A tryptophan sits in a loop of our target, carbonic anhydrase, flanked by a leucine and a proline. The site around it also takes in a helix bearing leucine, arginine and lysine, and an acidic loop leading into that helix.

Here is the target: METRATCLNCMDGRVQLPVIHWIKENYHVDFVDVITEAGMDSVLAGQEDISEILRSIKVSVNINKSTRLFVVGHFDCRGNPVEEDAHRQQIIAAVKRLKPLWPAQQVAGLWVNKTWAVEVVA

And here is the 65-residue minibinder we start from: MSVLVVFLFVMDGDEEIFYNLDFVKKLSFTEEEKEKYRKELEKVAKEEEKNYSGEKRYEVRLIDI

A model of the two together, with the target as the first chain:
């Protein structure tokens, strides 16, 4: 059976492969569905209307049968030009915001640091 | 924003697992909208529960996010 994760990430091209590879290696999933915004961590933490993002998550979970959701923020994010500590708090807030909607899924937060290594935040 | 979600409750051993089957989202719902969408969501759950065996039930909840 194919396994899926859902990755809510910044659109920045530099962060895509590092995160996809990390998720596949650490959670042994076959595929990673990717949903992007400019500065996804700030969008999920602060934007009141996230309807389009929710619709994309539904497809990943209900049709592709994703069992894990990841919220990603990263170093040098132009769509969210704040310091690392603020990014980490936004990631934590985003995870907390999504968990009540998908209690059967594991929901985690990831930070991509200046060496393009992935750290678990929440 | 507010999300009206239908969950399917399934027992996995001693644990209750709540699967998100479907939802409707709005900045706010009127009382008439809540009743309309509850009925639509319950129809989805009634069809989807056929894909599960054992003890199961569904619930519709309103969640603010």
């Amino acid at each position: 059976m194919e396994t899926r994760a859902t990755c809510l990430n910044c659109m920045d091209g530099r962060v895509q492969l590092p995160v996809i590879h990390w998720i596949k290696e650490n959670y042994h999933v076959d595929f990673v569905d990717v949903i992007t915004e400019a500065g996804m961590d700030s969008v999920l933490a602060g934007q009141e209307d996230i309807s389009e993002i929710l619709r994309s998550i539904k497809v990943s979970v209900n049709i592709n049968k994703s069992t894990r959701l990841f919220v990603v923020g990263h170093f040098d994010c132009r769509g969210n030009p704040v310091e690392e500590d603020a990014h980490r708090q936004q990631i934590i807030a985003a995870v907390k915001r999504l968990k009540p909607l998908w209690p059967a899924q594991q929901v985690a937060g990831l930070w991509v640091n200046k060496t393009w290594a992935v750290e678990v935040v929440a | 924003m507010s999300v009206l979600v239908v969950f399917l409750f399934v027992m996995d051993g001693d644990e209750e697992i709540f699967y998100n089957l479907d939802f409707v989202k709005k900045l706010s719902f009127t009382e008439e909208e809540k009743e309309k969408y509850r009925k639509e969501l319950e129809k989805v759950a009634k069809e989807e529960e056929k894909n599960y065996s054992g003890e199961k039930r569904y619930e519709v909840r309103l969640i603010d996010i």

All the structures are models, so take every effect on binding as a prediction, not a measurement. The binder meets the target mainly through its three strands. Each step makes one replacement in the working design, meaning the best binder so far.

We begin with Leu27 to Phe, in a binder loop where the leucine rests against the target's Glu48. When this replacement enters the working design, predicted binding is greatly weakened. No reliable bound arrangement emerges, perhaps because the rigid ring is hard to fit beside the acidic loop. We keep the leucine.

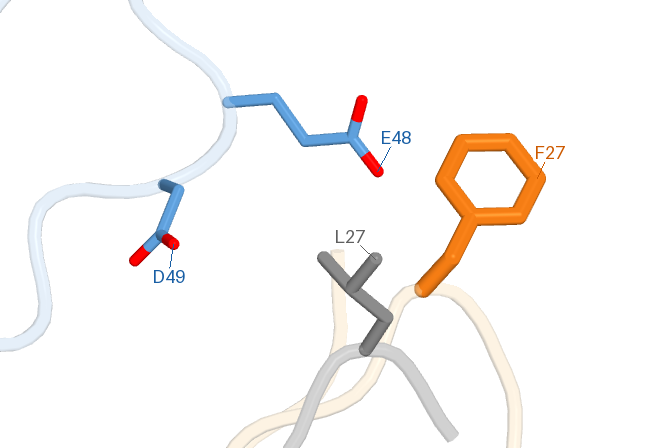
Leu27 to Phe near the target's Glu48 and Asp49, with the old side chain gray, the new one orange and target residues blue. Dashes in these pictures mark polar contacts in a single prediction; the discussion ignores those that don't recur across predictions.

Next is Met1 to Tyr, on the first strand, where methionine lies across the target's Asp49, Ile50, Ser51 and Leu54. Once tyrosine is in the sequence, affinity is expected to be far lower. The binder's placement becomes uncertain. Plausibly, a flexible methionine follows this surface in a way a flat ring cannot.

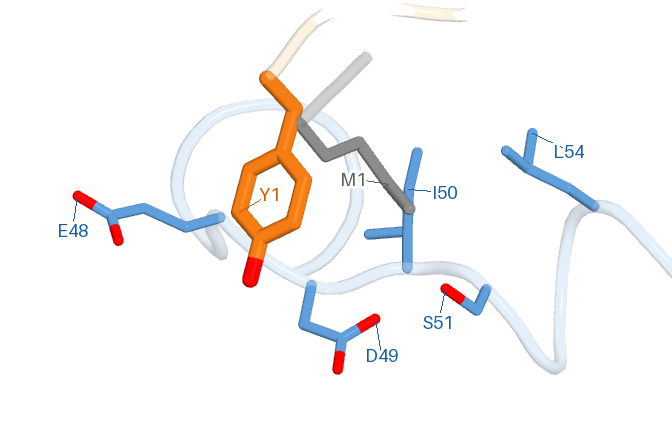
Met1 to Tyr, with the target's Asp49, Ile50, Ser51 and Leu54.

On the second strand, we try Asn20 to Ile. The asparagine hydrogen-bonds to the backbone of the target's Leu101 and leans on Trp102, our opening tryptophan. Think of this as a large downgrade to predicted binding. The model finds no convincing complex, possibly because isoleucine's side chain cannot supply that hydrogen bond.

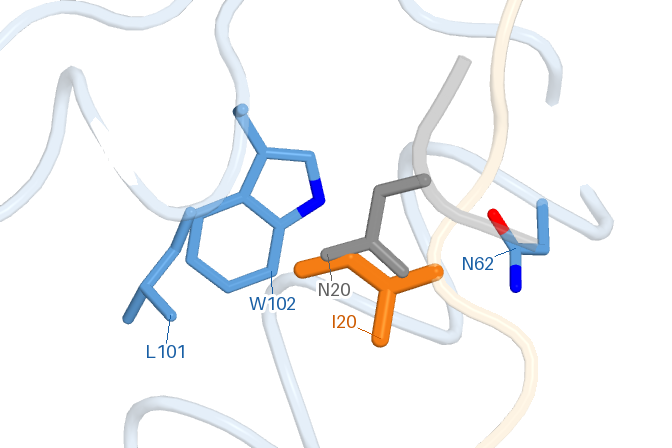
Asn20 to Ile, with the target's Asn62, Leu101 and Trp102.

Arg61 to Lys changes a third-strand residue with no lasting target contact. In the model, it seems not to matter for binding. Lysine also stays clear. Elsewhere, the binder's Asn20 gains a backbone hydrogen bond to the target's Asn62, while some contacts with the target's Leu101 and Ala104 lapse. These shifts may cancel, and arginine stays.

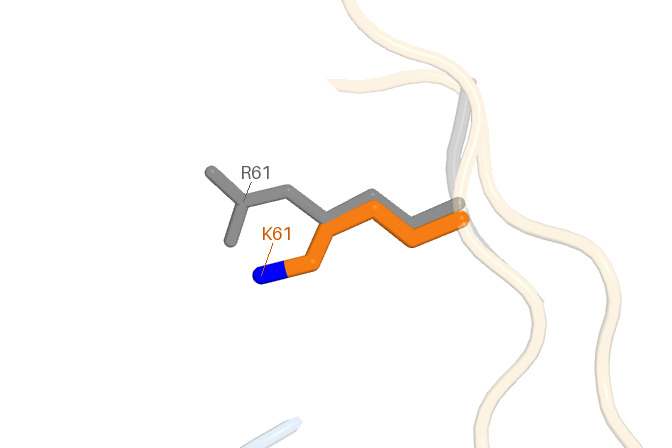
Arg61 to Lys, with no target residue near enough to draw.

Now take Phe23 to Val, on the second strand, where the ring nestles against the target's Leu54, Lys58 and Trp102. In short, the prediction is a major setback. There is no trustworthy pose to inspect, but valine is probably too short to bridge the helix and the tryptophan.

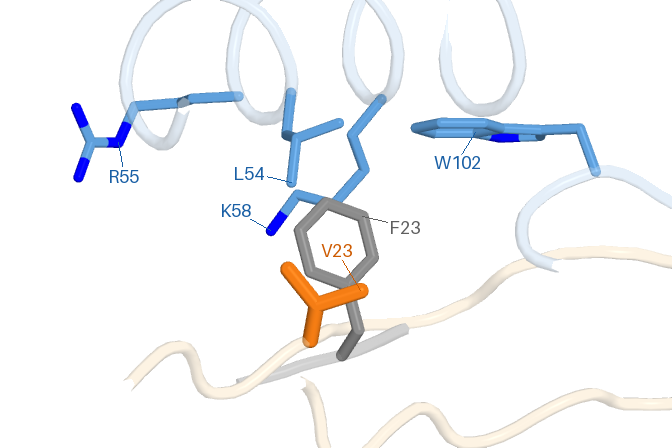
Phe23 to Val, with the target's Leu54, Arg55, Lys58 and Trp102.

Along the same strand comes Phe18 to Gln. This phenylalanine touches the target's Pro103 and shares a backbone hydrogen bond with its Ala104. If the binder takes on glutamine, its engagement with the target is predicted to be greatly enhanced. Glutamine still touches Pro103, but the hydrogen bond goes, so the contacts don't explain the gain. Shedding a bulky ring may ease the fit. We carry Gln18 forward.

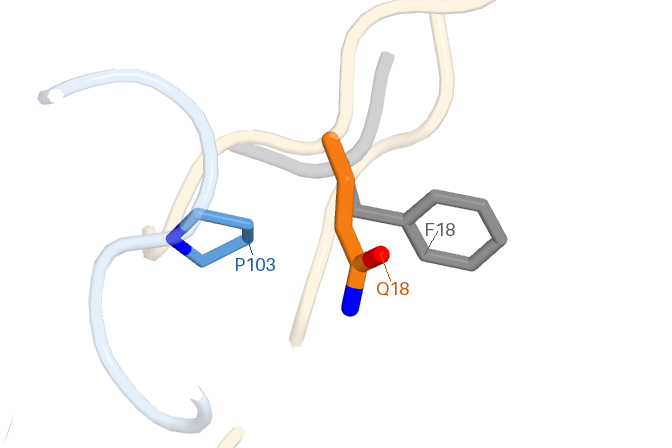
Phe18 to Gln, beside the target's Pro103.

Ile65 to Phe alters the end of the third strand, which in the working design meets the target's Leu54 and Leu101. When phenylalanine is introduced, modelled binding is much weaker. The binder no longer docks convincingly, suggesting that this hydrophobic patch has limited room.

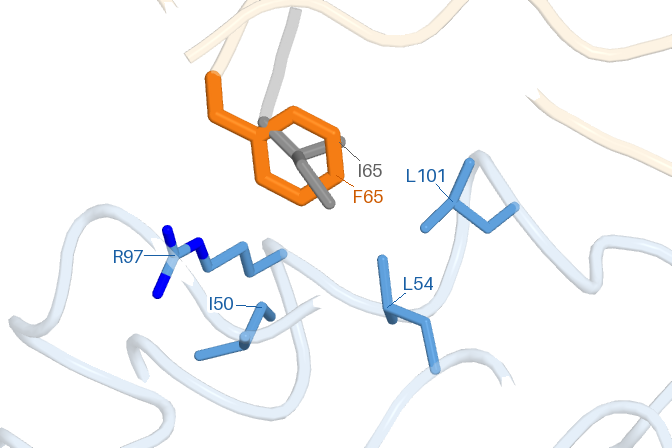
Ile65 to Phe, with the target's Ile50, Leu54, Arg97 and Leu101.

In the binder's helix, Glu49 to Met replaces a residue without a stable partner on the target. With methionine in place, computed affinity is essentially unchanged. It finds no partner either, which probably explains the result, and we keep glutamate.

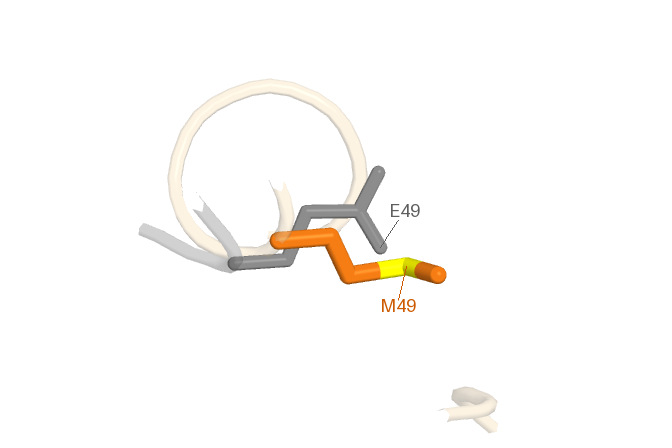
The binder's Glu49 to Met, with no target residue close enough to show.

Glu15 to Lys reverses a charge on the second strand, at a position that doesn't consistently touch the target. Consider it neutral for predicted binding. Lysine likewise makes no lasting contact, so the charge is presumably too remote to matter. The working design stands.

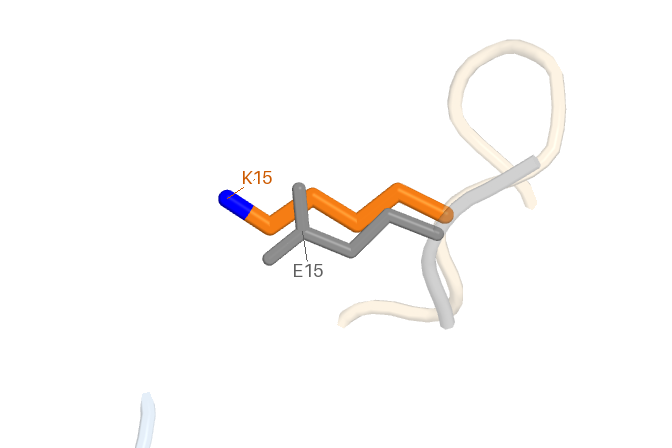
Glu15 to Lys, with no target residue within drawing range.

We return to the first strand for Met1 to Arg, with methionine still covering the target's Asp49, Ile50, Ser51 and Leu54. This one seems to hurt modelled binding badly. No dependable pose appears. Despite the acidic residues nearby, a charged tip may be a poor substitute for close nonpolar packing.

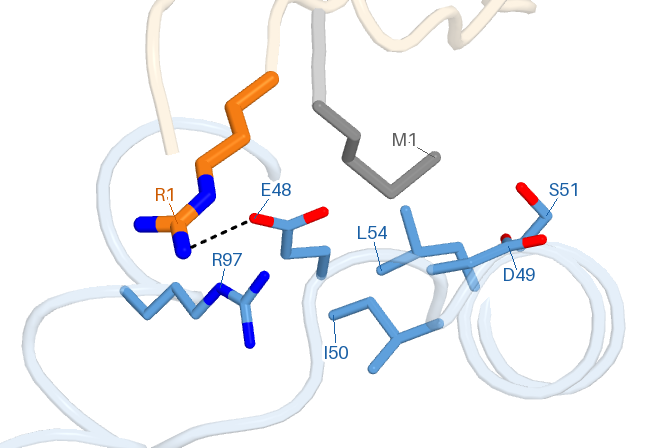
Met1 to Arg, with the target's Glu48 through Ser51, Leu54 and Arg97.

Asn20 to Leu revisits the asparagine that bonds to the target's Leu101 backbone and touches its Trp102. The computed verdict is a severe setback. Leucine lies against the target's Lys58, Leu101 and Trp102, and its backbone bonds to Asn62, while the binder's Met1 and Val3 lose hydrophobic contacts. The hydrogen bond to Leu101 is gone, and the added packing apparently cannot repay these losses.

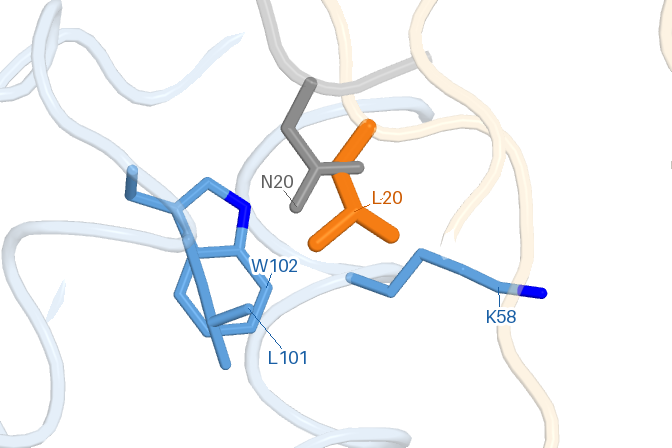
Asn20 to Leu, with the target's Lys58, Leu101 and Trp102.

Val3 to Leu lengthens a first-strand side chain that sits on the target's Leu101. If the binder adopts it, engagement is expected to be strongly impaired. Leucine keeps that contact and reaches the target's Leu54, and the binder's Lys25 gains a salt bridge to the target's Asp49. The contacts alone don't account for the drop, though the extra bulk may disturb how the strand seats.

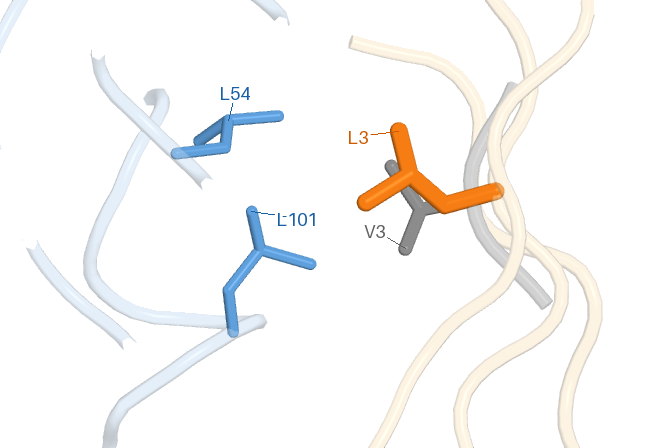
Val3 to Leu, with the target's Leu54 and Leu101.

With Met1 to Glu, we again replace the side chain spanning the target's Asp49, Ile50, Ser51 and Leu54. When glutamate goes in, predicted binding falls sharply. It touches the target's Glu48 and forms a salt bridge with its Arg97, but abandons methionine's contacts, and the binder's Ile65 leaves Leu54. Together with tyrosine and arginine, this suggests the position needs something slender and nonpolar.

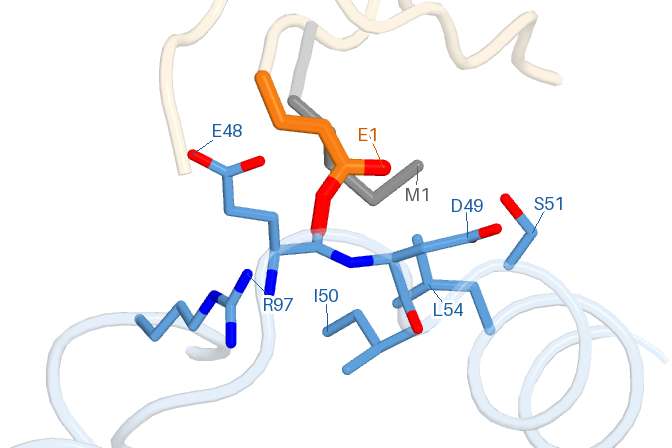
Met1 to Glu, with the target's Glu48 through Ser51, Leu54 and Arg97.

Glu55 to Asp shortens a binder loop residue that has no persistent hold on the target. Once aspartate is in, affinity is predicted to stay about level. The same charge remains off the interface, so the target probably sees little difference. We don't adopt it.

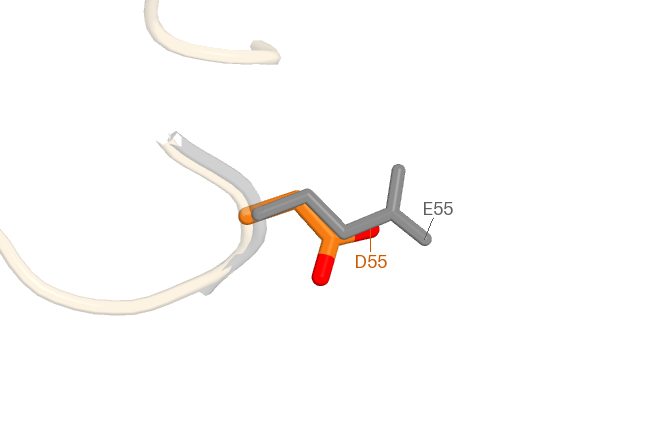
The binder's Glu55 to Asp, with no target residue near enough to appear.

Back on the second strand, we try Lys25 to Ala. The lysine lies against the target's Ser51 and Leu54, close to its Arg55. Think of this step as an upgrade to predicted binding. Alanine only grazes Ser51 and Leu54. Meanwhile, the binder's Ile65 picks up the target's Arg97, and its Met1 lets go of Leu54. The likely benefit is relief from repulsion between lysine and arginine, both positive. Ala25 joins Gln18 in the working design.

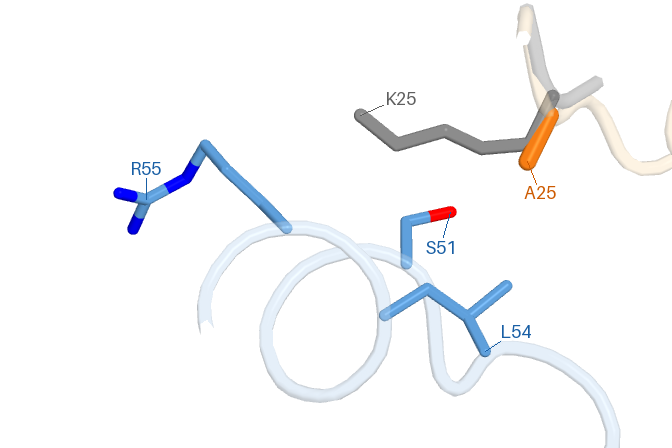
Lys25 to Ala, with the target's Ser51, Leu54 and Arg55.

Leu27 to Lys changes the loop leucine, which now touches the target's Glu48 and Asp49. It seems to make little difference to computed binding. Lysine holds on to neither, so those contacts look dispensable, and the earlier trouble with phenylalanine more likely came from its ring. Leucine stays.

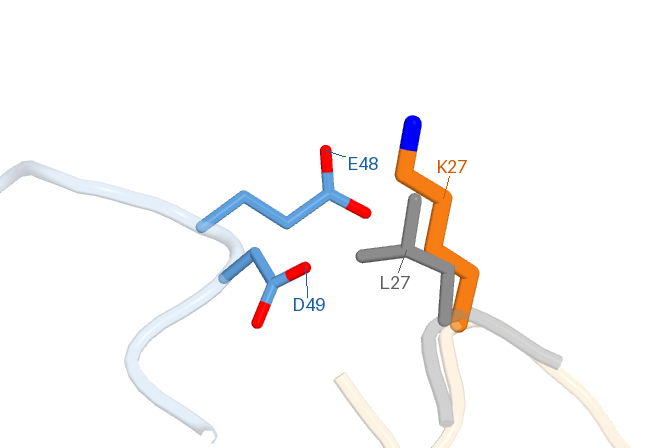
Leu27 to Lys, near the target's Glu48 and Asp49.

Then comes Gln18 to Ile, where glutamine rests on the target's Pro103. The prediction amounts to a neutral change. Isoleucine keeps that contact and restores the backbone hydrogen bond with the target's Ala104. So neither polarity nor that bond appears decisive, which fits the idea that removing phenylalanine's ring was what helped. We retain glutamine.

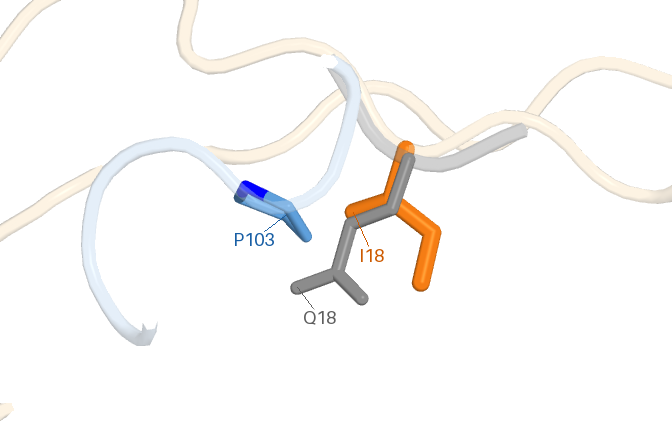
Gln18 to Ile, beside the target's Pro103.

Asp22 to Trp replaces a second-strand residue that forms a salt bridge with the target's Lys58. If the binder takes on tryptophan, its predicted engagement is impaired. The ring lies along Lys58, and the binder's Gln18 gains a backbone hydrogen bond with the target's Ala104, but these seem not to make up for the lost charge pair.

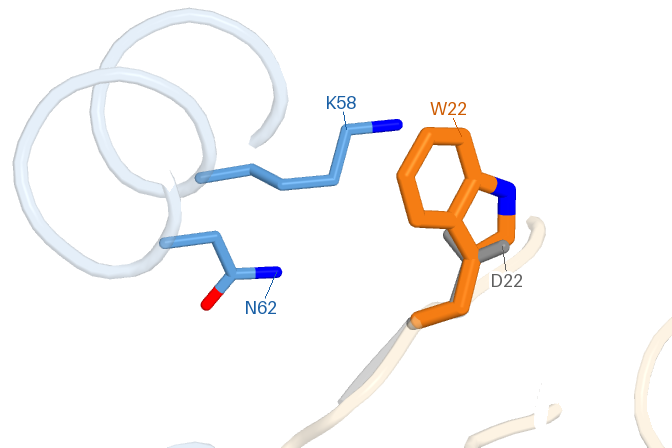
Asp22 to Trp, with the target's Lys58 and Asn62.

Val3 to Trp takes us back to the valine on the target's Leu101. When tryptophan enters the working design, modelled binding is greatly weakened. The ring meets the target's Ile50 and Leu54 instead. The binder's Ile63 loses the target's Pro100 and Leu101, and its Ile65 loses Leu54, so the ring probably wedges the third strand away.

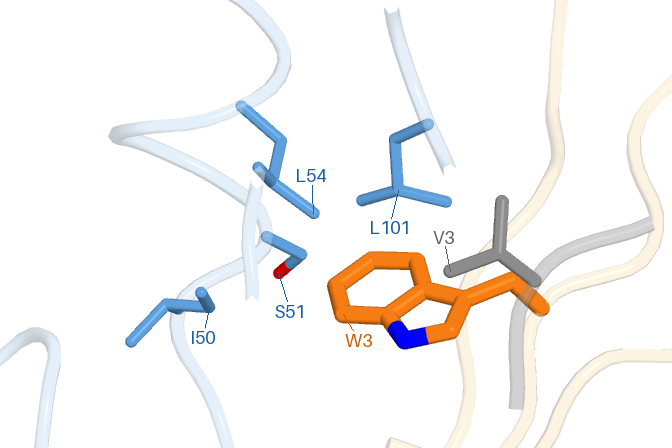
Val3 to Trp, with the target's Ile50, Ser51, Leu54 and Leu101.

The best design overall therefore carries Phe18 to Gln and Lys25 to Ala, and it is predicted to bind far better than the starting one, with a confidently modelled interface.

Its sequence is: MSVLVVFLFVMDGDEEIQYNLDFVAKLSFTEEEKEKYRKELEKVAKEEEKNYSGEKRYEVRLIDI

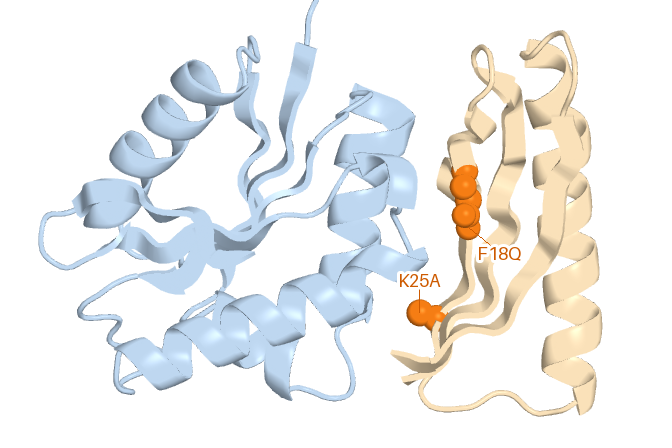
The whole final complex, with the target pale blue, the binder pale orange, and the side chains from Phe18 to Gln and Lys25 to Ala as orange spheres.

So what does this target want? The predictions favor closely sized nonpolar side chains on the binder: a flexible Met1 along the target's Asp49 to Ser51, a small Val3 on its Leu101, an aromatic Phe23 against its Leu54 and Trp102, and a branched Ile65 against both leucines. The binder's Phe7 and Ile63 also cover Leu101, though neither was varied. Among polar contacts, the predictions favor the binder's Asn20 bonding to the Leu101 backbone and its Asp22 pairing with the target's Lys58.

They also favor glutamine or isoleucine over phenylalanine at binder position 18, and a small, uncharged residue at position 25, near the target's Arg55. They argue against enlarging Val3, putting rings at binder positions 1, 27 or 65, placing a charged side chain at position 1, shrinking Phe23, or trading the polar contacts of Asn20 and Asp22 for more hydrophobic surface.